# Side-chain replacements in a minibinder against a SpoU methyltransferase

The target is a tRNA/rRNA methyltransferase of the SpoU family from Saprospiraceae, and the sequence used here may be one domain of the protein.

Target sequence: MKRISKNELKAIKSLQQKKQRDLQGRFVVEGEKIVRELLLQDRFEVEGLMGIEEYWAELPFEDWAQEPEQYGLSGKELERMSGLKQANKVLAVVAKREAPPIEGLEQGLSLVLDRLQNPGNLGTIIRMADWFGVKNIFCSPDCVDLYNPKVIQASMGSFLRVNVHYVDLNQLFEDWADLPRYGALLSGENVYDTPLKKGAFLLIGNESQGLSEELQAQLTTALSIPKFGGAESLNAAVATGILLGEFAVRQL

The binder is a 63-residue miniprotein with three helices.

Starting binder sequence: SDPEEALEYLKSMKNSSLINFLIVLDFYEDIIEQDDDNDEEAQKVVKEIKEFALKVIEEREKQ

The site combines helical surface with an exposed loop. The target's helices present Arg127, Met128, Trp131 and Phe132 in one patch and Leu234, Val238, Ile242 and Gly245 in another, while the loop carries Pro226 and Phe228. The binder's second helix runs across both patches, and its first and third helices meet the loop.

All structures and binding effects described here are computed, and would need to be confirmed by experiment. Each trial makes one or more replacements in the baseline, the best design up to that point, and is compared with it.

## N20V

With N20V introduced, the prediction is looser binding. In the baseline, Asn20 on the binder's second helix lies against target Phe132 and Gly245 and forms a hydrogen bond to the Gly245 backbone. Valine keeps only the Phe132 contact. Nearby, binder Ile23 loses target Trp131, and binder Val24 loses Phe132.

Glycine leaves its backbone accessible, and the position probably benefits from a polar group that can reach it, which valine lacks. Asn20 is retained.

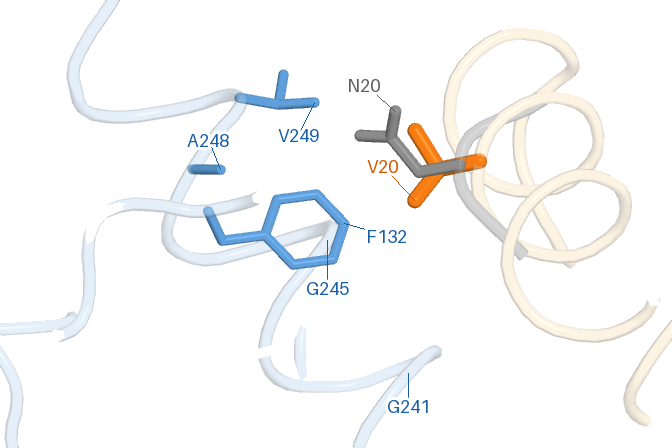
N20V near target Phe132, Gly245 and Val249, with the old side chain in gray, the new one in orange and target residues in blue. Throughout, dashed lines are the polar contacts of just the one model drawn; the description keeps to bonds found in a majority of the models.

## M13F/E41A/I49L

Variant M13F/E41A/I49L behaves as a compromised binder in the model. Phe13, in the loop after the binder's first helix, covers target Tyr192 and Ile242 as methionine does. On the third helix, Leu49 keeps the contact with target Phe228, but Ala41 only grazes Gly230, against which glutamate rests.

New hydrogen bonds link binder Phe27 and Tyr28 to target Arg127 and Asn121, respectively. However, binder Tyr9 no longer packs against Ser224 and Ile225, and binder Leu10 leaves Phe228. Poorer seating of the first helix may explain the result, though no single replacement can be blamed. The baseline stands.

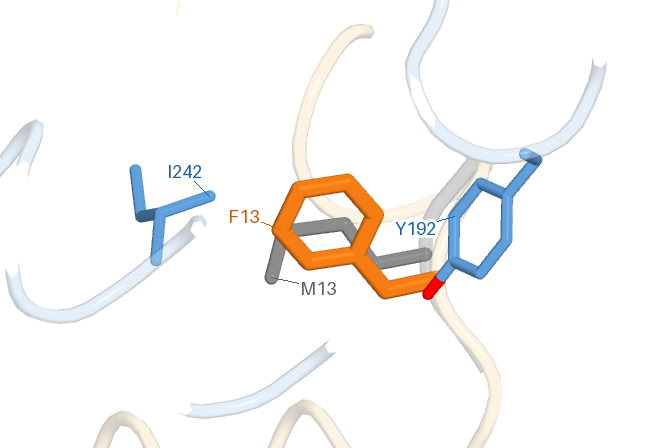
M13F beside target Tyr192 and Ile242.

## I49P

With I49P, the design is predicted to rank far below the baseline as a binder. Binder Ile49 normally rests against target Phe228, whereas the proline variant yields no reliable bound arrangement. Proline lacks the backbone NH needed for helical hydrogen bonding, so it probably distorts the third helix as well as shrinking the side chain. The replacement is discarded.

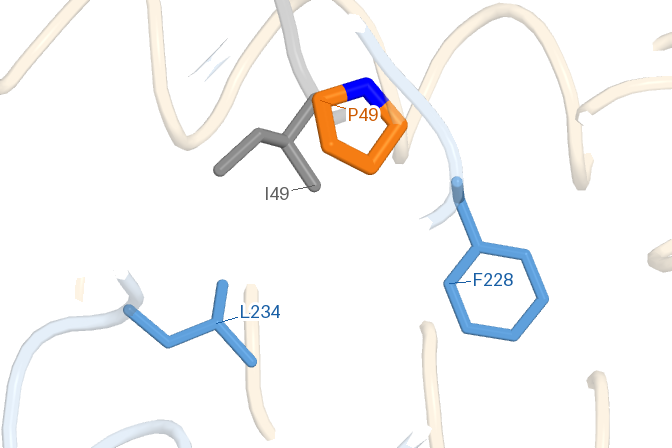
I49P with target Phe228 and Leu234.

## F21M/D30S/D36N

For F21M/D30S/D36N, computed affinity is lower than the baseline's. On the second helix, binder Phe21 spans target Val238 and Ile242, while methionine reaches only Ile242. Ser30 forms a hydrogen bond to target Arg127 where aspartate forms a salt bridge. In the following loop, Asn36 has only a glancing contact with target Lys85, on which Asp36 sits.

Binder Ser17 gains a hydrogen bond to Tyr192, but binder Val24 and Tyr28 lose Phe132 and Ala237, respectively. Thinner nonpolar packing and the removal of negative charges beside basic residues are both plausible costs. None of the replacements is kept.

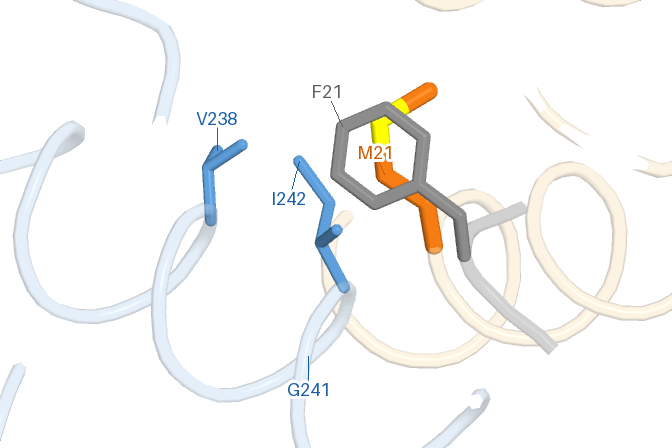
F21M against target Val238, Gly241 and Ile242.

## S16F

Predicted binding after S16F is tentatively reduced. Ser16, near the start of the binder's second helix, only brushes target Val249, and phenylalanine makes a full contact with it. One turn along, however, binder Asn20 loses both its packing on target Gly245 and its backbone hydrogen bond there.

The bulky ring may gain a peripheral contact by unseating a more useful one, a reading consistent with N20V. Serine stays.

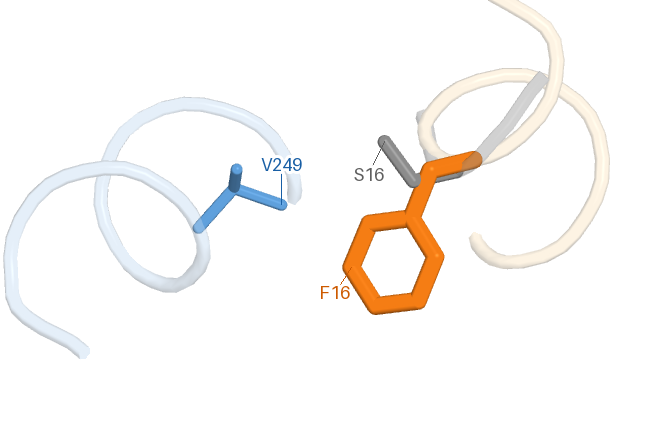
S16F next to target Val249.

## F21D

Introducing F21D gives much looser predicted binding. The ring of binder Phe21 lies on the hydrocarbon side chains of target Val238 and Ile242, and with aspartate the complex cannot be modelled with confidence. The likely cause is that a short, charged side chain gives up this packing and would have to shed water against a surface with no compensating charge. Phe21 remains.

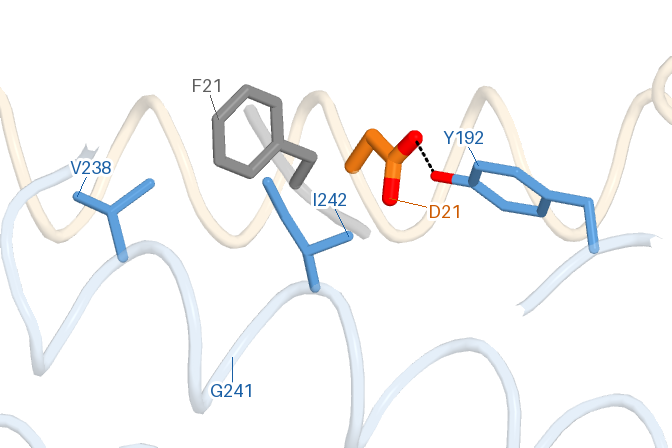
F21D among target Tyr192, Val238, Gly241 and Ile242.

## E41K

Variant E41K is modelled as a binder roughly equivalent to the baseline. Lysine on the binder's third helix rests against target Gly230 just as glutamate does, suggesting that this contact uses the side chain's length more than its charge. The salt bridge between binder Asp35 and target Lys150 disappears with no evident net penalty. The baseline is unchanged.

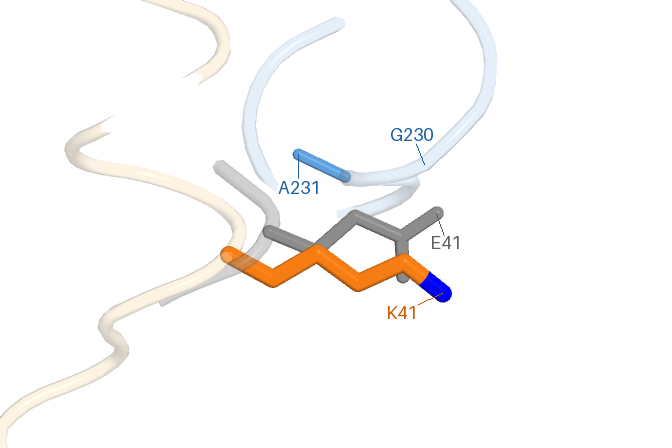
E41K beside target Gly230 and Ala231.

## I23Y/F27W/D36K

With I23Y/F27W/D36K, the design likely ranks below the baseline in predicted binding. On the second helix, Tyr23 makes no stable target contact, whereas isoleucine meets Trp131. Trp27 touches the same target residues as phenylalanine: Arg127, Met128 and Trp131. Lys36 moves from target Lys85 to Gly83 and Leu84, forming hydrogen bonds to the backbone of Glu79, Ser82 and Gly83.

Binder Ser17 and Tyr28 also gain contacts, but binder Asn20 loses its hydrogen bond to Gly245, and Val24 loses Phe132 and Gly241. The larger aromatics may crowd the middle of the helix off the target, although this combination cannot establish that. It is not carried forward.

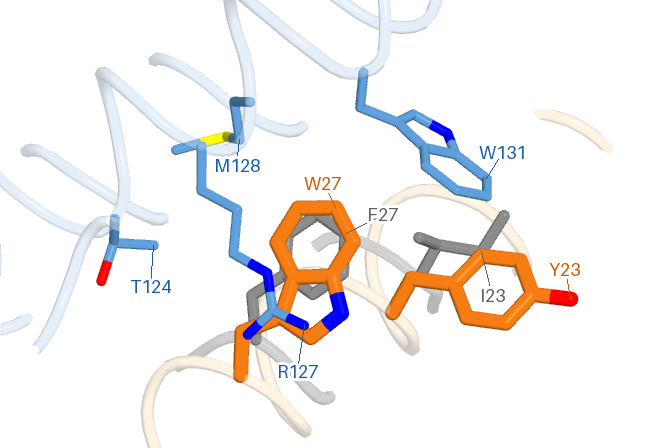
F27W and I23Y with target Thr124, Arg127, Met128 and Trp131.

## F27M

For F27M, computed affinity is higher than the baseline's. Methionine keeps the contacts that phenylalanine makes with target Arg127, Met128 and Trp131. Elsewhere, binder Tyr9 loses its packing and hydrogen bond at Ser224, and binder Glu41 leaves Gly230.

The contacts alone do not account for the gain. A flexible, unbranched side chain may fit among these large target residues more easily than a rigid ring. The F27M design becomes the baseline.

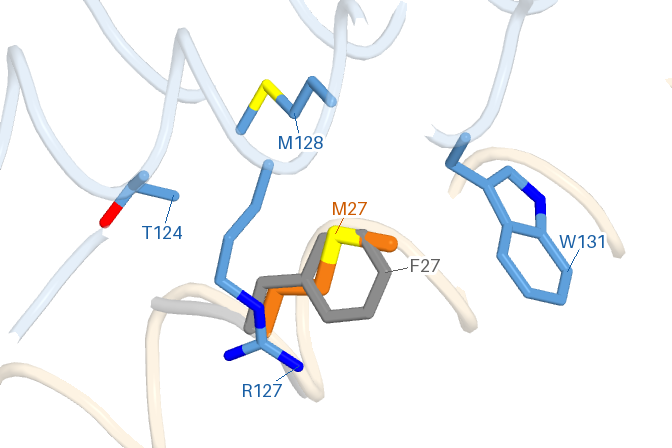
F27M among target Thr124, Arg127, Met128 and Trp131.

## F52Y

Predicted binding after F52Y is tentatively unchanged. Neither side chain at this position on the binder's third helix makes a lasting contact with the target, so the added hydroxyl presumably has nothing to engage. The baseline keeps Phe52.

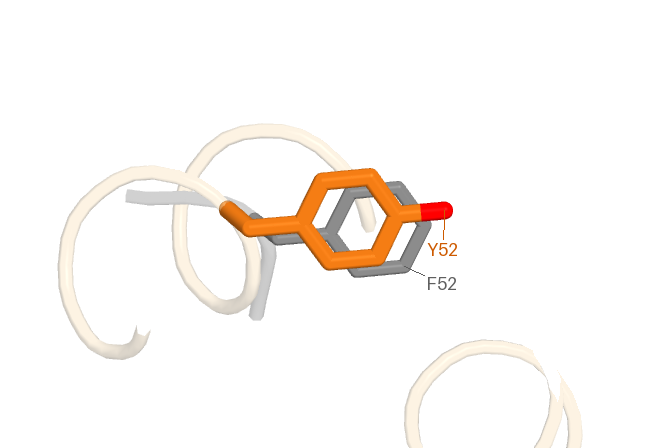
F52Y, with no target residue near enough to be drawn.

## Y9V/I31L/V46A

When Y9V/I31L/V46A is introduced, modelled binding loosens. On the first helix, Val9 keeps target Pro226 and picks up Phe228, but loses the Ile242 contact of tyrosine. On the second, Leu31 keeps Gly120 and loses Ala154. On the third, Ala46 no longer reaches Leu234.

The binder also shifts on the target. Its Phe21 trades Val238 for Phe228, Val24 takes up Val238, and Tyr28 gains Asn235 while losing hydrogen bonds to Ser233 and the Leu234 backbone. Shortening nonpolar side chains on both flanking helices may allow this slippage, but the individual effects are unresolved. The baseline stands.

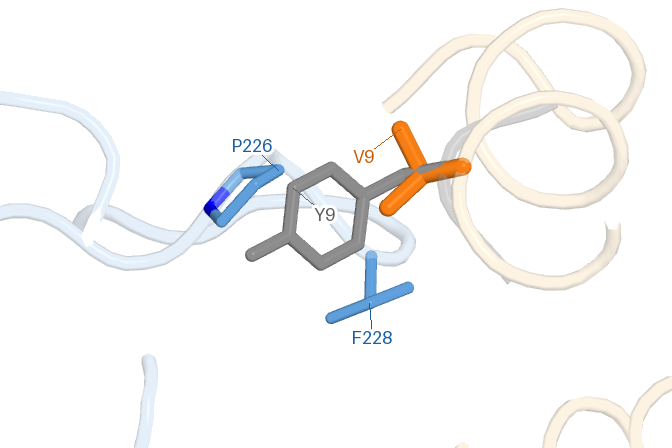
Y9V near target Pro226 and Phe228, with the old binder superimposed on the new pose.

## A6Q

Variant A6Q behaves as a poorer binder in the prediction. Like alanine, glutamine on the binder's first helix contacts target Phe228, and it adds a hydrogen bond to the Lys227 backbone. Binder Val45 gains Gly229, while binder Tyr28 loses its hydrogen bond to the Leu234 backbone.

The contacts give no clear cause, though a small residue may let the helix sit more comfortably against the target loop. Ala6 is retained.

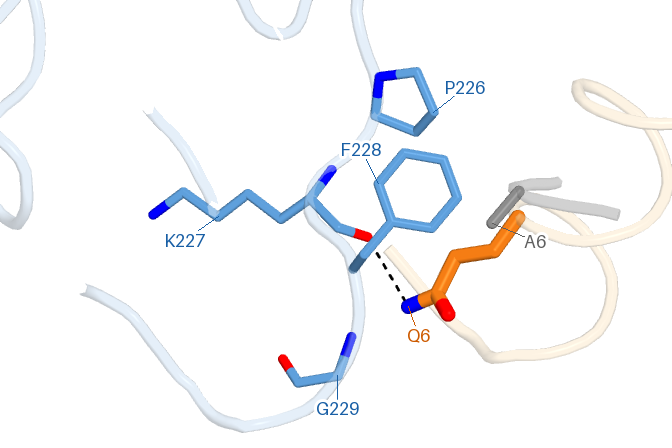
A6Q alongside target Pro226, Lys227, Phe228 and Gly229.

## I49L

With I49L, the design likely ranks above the baseline in computed binding. Leucine preserves the contact with target Phe228, and binder Phe21 now reaches that ring as well, although binder Val46 loses Leu234.

Leucine branches farther from the backbone than isoleucine and favors helices more strongly, which may help the binder close around Phe228. The same replacement appears in the unsuccessful M13F/E41A/I49L, so that result probably reflects its companions or the earlier baseline. I49L is carried forward with F27M.

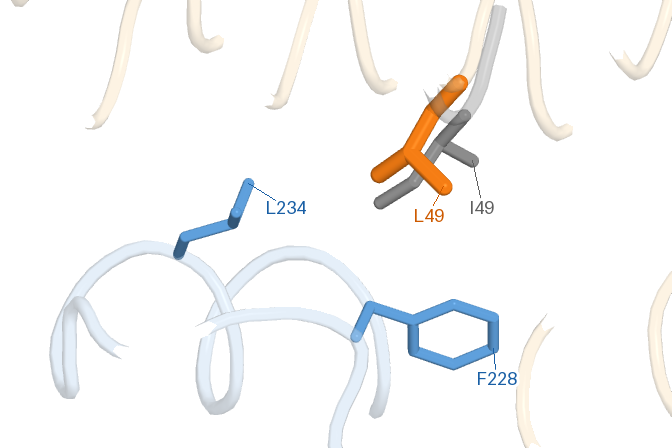
I49L with target Phe228 and Leu234.

## I31L/E33K/A42E

For I31L/E33K/A42E, predicted affinity exceeds the baseline's. On the second helix, Leu31 again keeps target Gly120 and gives up Ala154, and position 33 has no persistent target contact as either glutamate or lysine. On the third helix, Glu42 rests against target Ala231, which alanine scarcely reaches. The contact with target Leu234 passes from binder Val45 to Val46.

The longer side chain at position 42 could help seat the third helix, but no variant isolates it, and I31L also occurs in a set that fares worse. The gain belongs to the combination, which becomes the baseline.

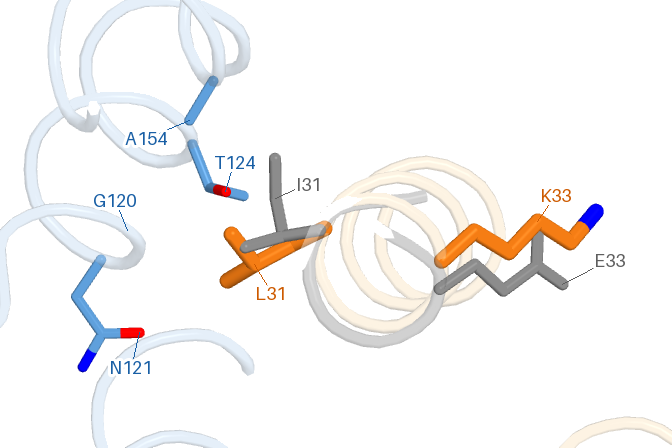
I31L and E33K with target Gly120, Asn121, Thr124 and Ala154.

## L10F/Q34L/A53I

Modelled binding after L10F/Q34L/A53I is tentatively reduced. Phe10 on the first helix contacts target Phe228 as leucine does. Leu34, at the end of the second helix, keeps glutamine's contact with target Gln153 and adds Ala154. Position 53 on the third helix stays clear of the target.

Meanwhile, binder Glu5 loses Pro226, Tyr9 loses Ile242, and Val46 loses Leu234. Added bulk may displace the flanking helices, though the responsible replacement cannot be identified. The baseline is kept.

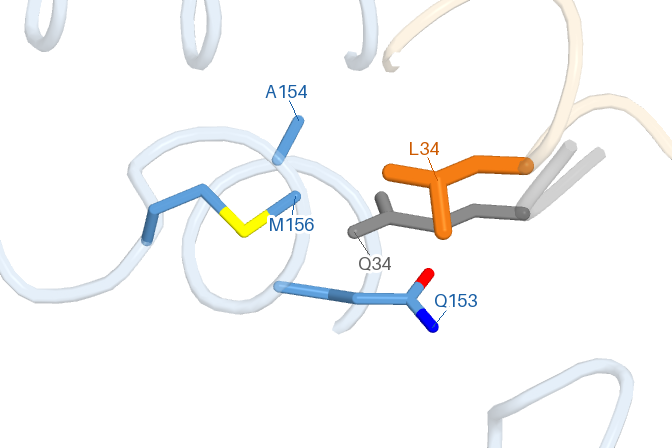
Q34L near target Gln153, Ala154 and Met156.

## The resulting design

The best design overall carries F27M/I31L/E33K/A42E/I49L. It is predicted to bind far better than the starting design, and its interface is modelled with confidence.

Final binder sequence: SDPEEALEYLKSMKNSSLINFLIVLDMYEDLIKQDDDNDEEEQKVVKELKEFALKVIEEREKQ

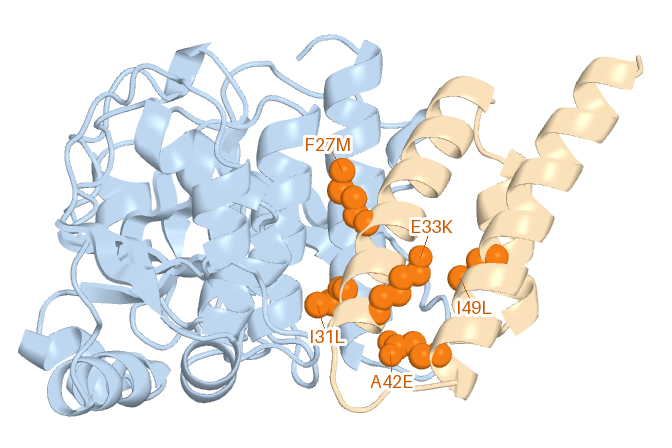
The whole final complex, with the target in pale blue, the binder in pale orange and side chains that differ from the start as orange spheres.

## What the predictions favor at this site

The predictions favor a second helix with a largely nonpolar face: Phe21 on target Phe228, Val238 and Ile242, Val24 on Met128, Phe132 and Gly241, and a flexible Met27 among Arg127, Met128 and Trp131. Polar groups sit where they have partners. Binder Asn20 bonds to the Gly245 backbone, Ser17 to Glu246, and Tyr28 to Ser233 and the Leu234 backbone, while Asp30 pairs with Arg127. Among these polar positions, only Asn20 is tested alone.

On the flanking helices, the preferred design surrounds target Phe228 with a small Ala6 and with Leu10 and Leu49. Binder Tyr9 bridges Pro226 and Ile242, Val46 meets Leu234, and Glu42 reaches Ala231. Positions 41 and 52 tolerate the single replacements tried.

The predictions argue most strongly against aspartate at position 21 and proline at position 49. They also disfavor valine at position 20, and the larger Gln6 and Phe16, each of which adds a contact while a hydrogen bond is lost elsewhere. The modelled gains come largely from adjusting side-chain shape at existing contacts while preserving the hydrogen bonds of the central helix.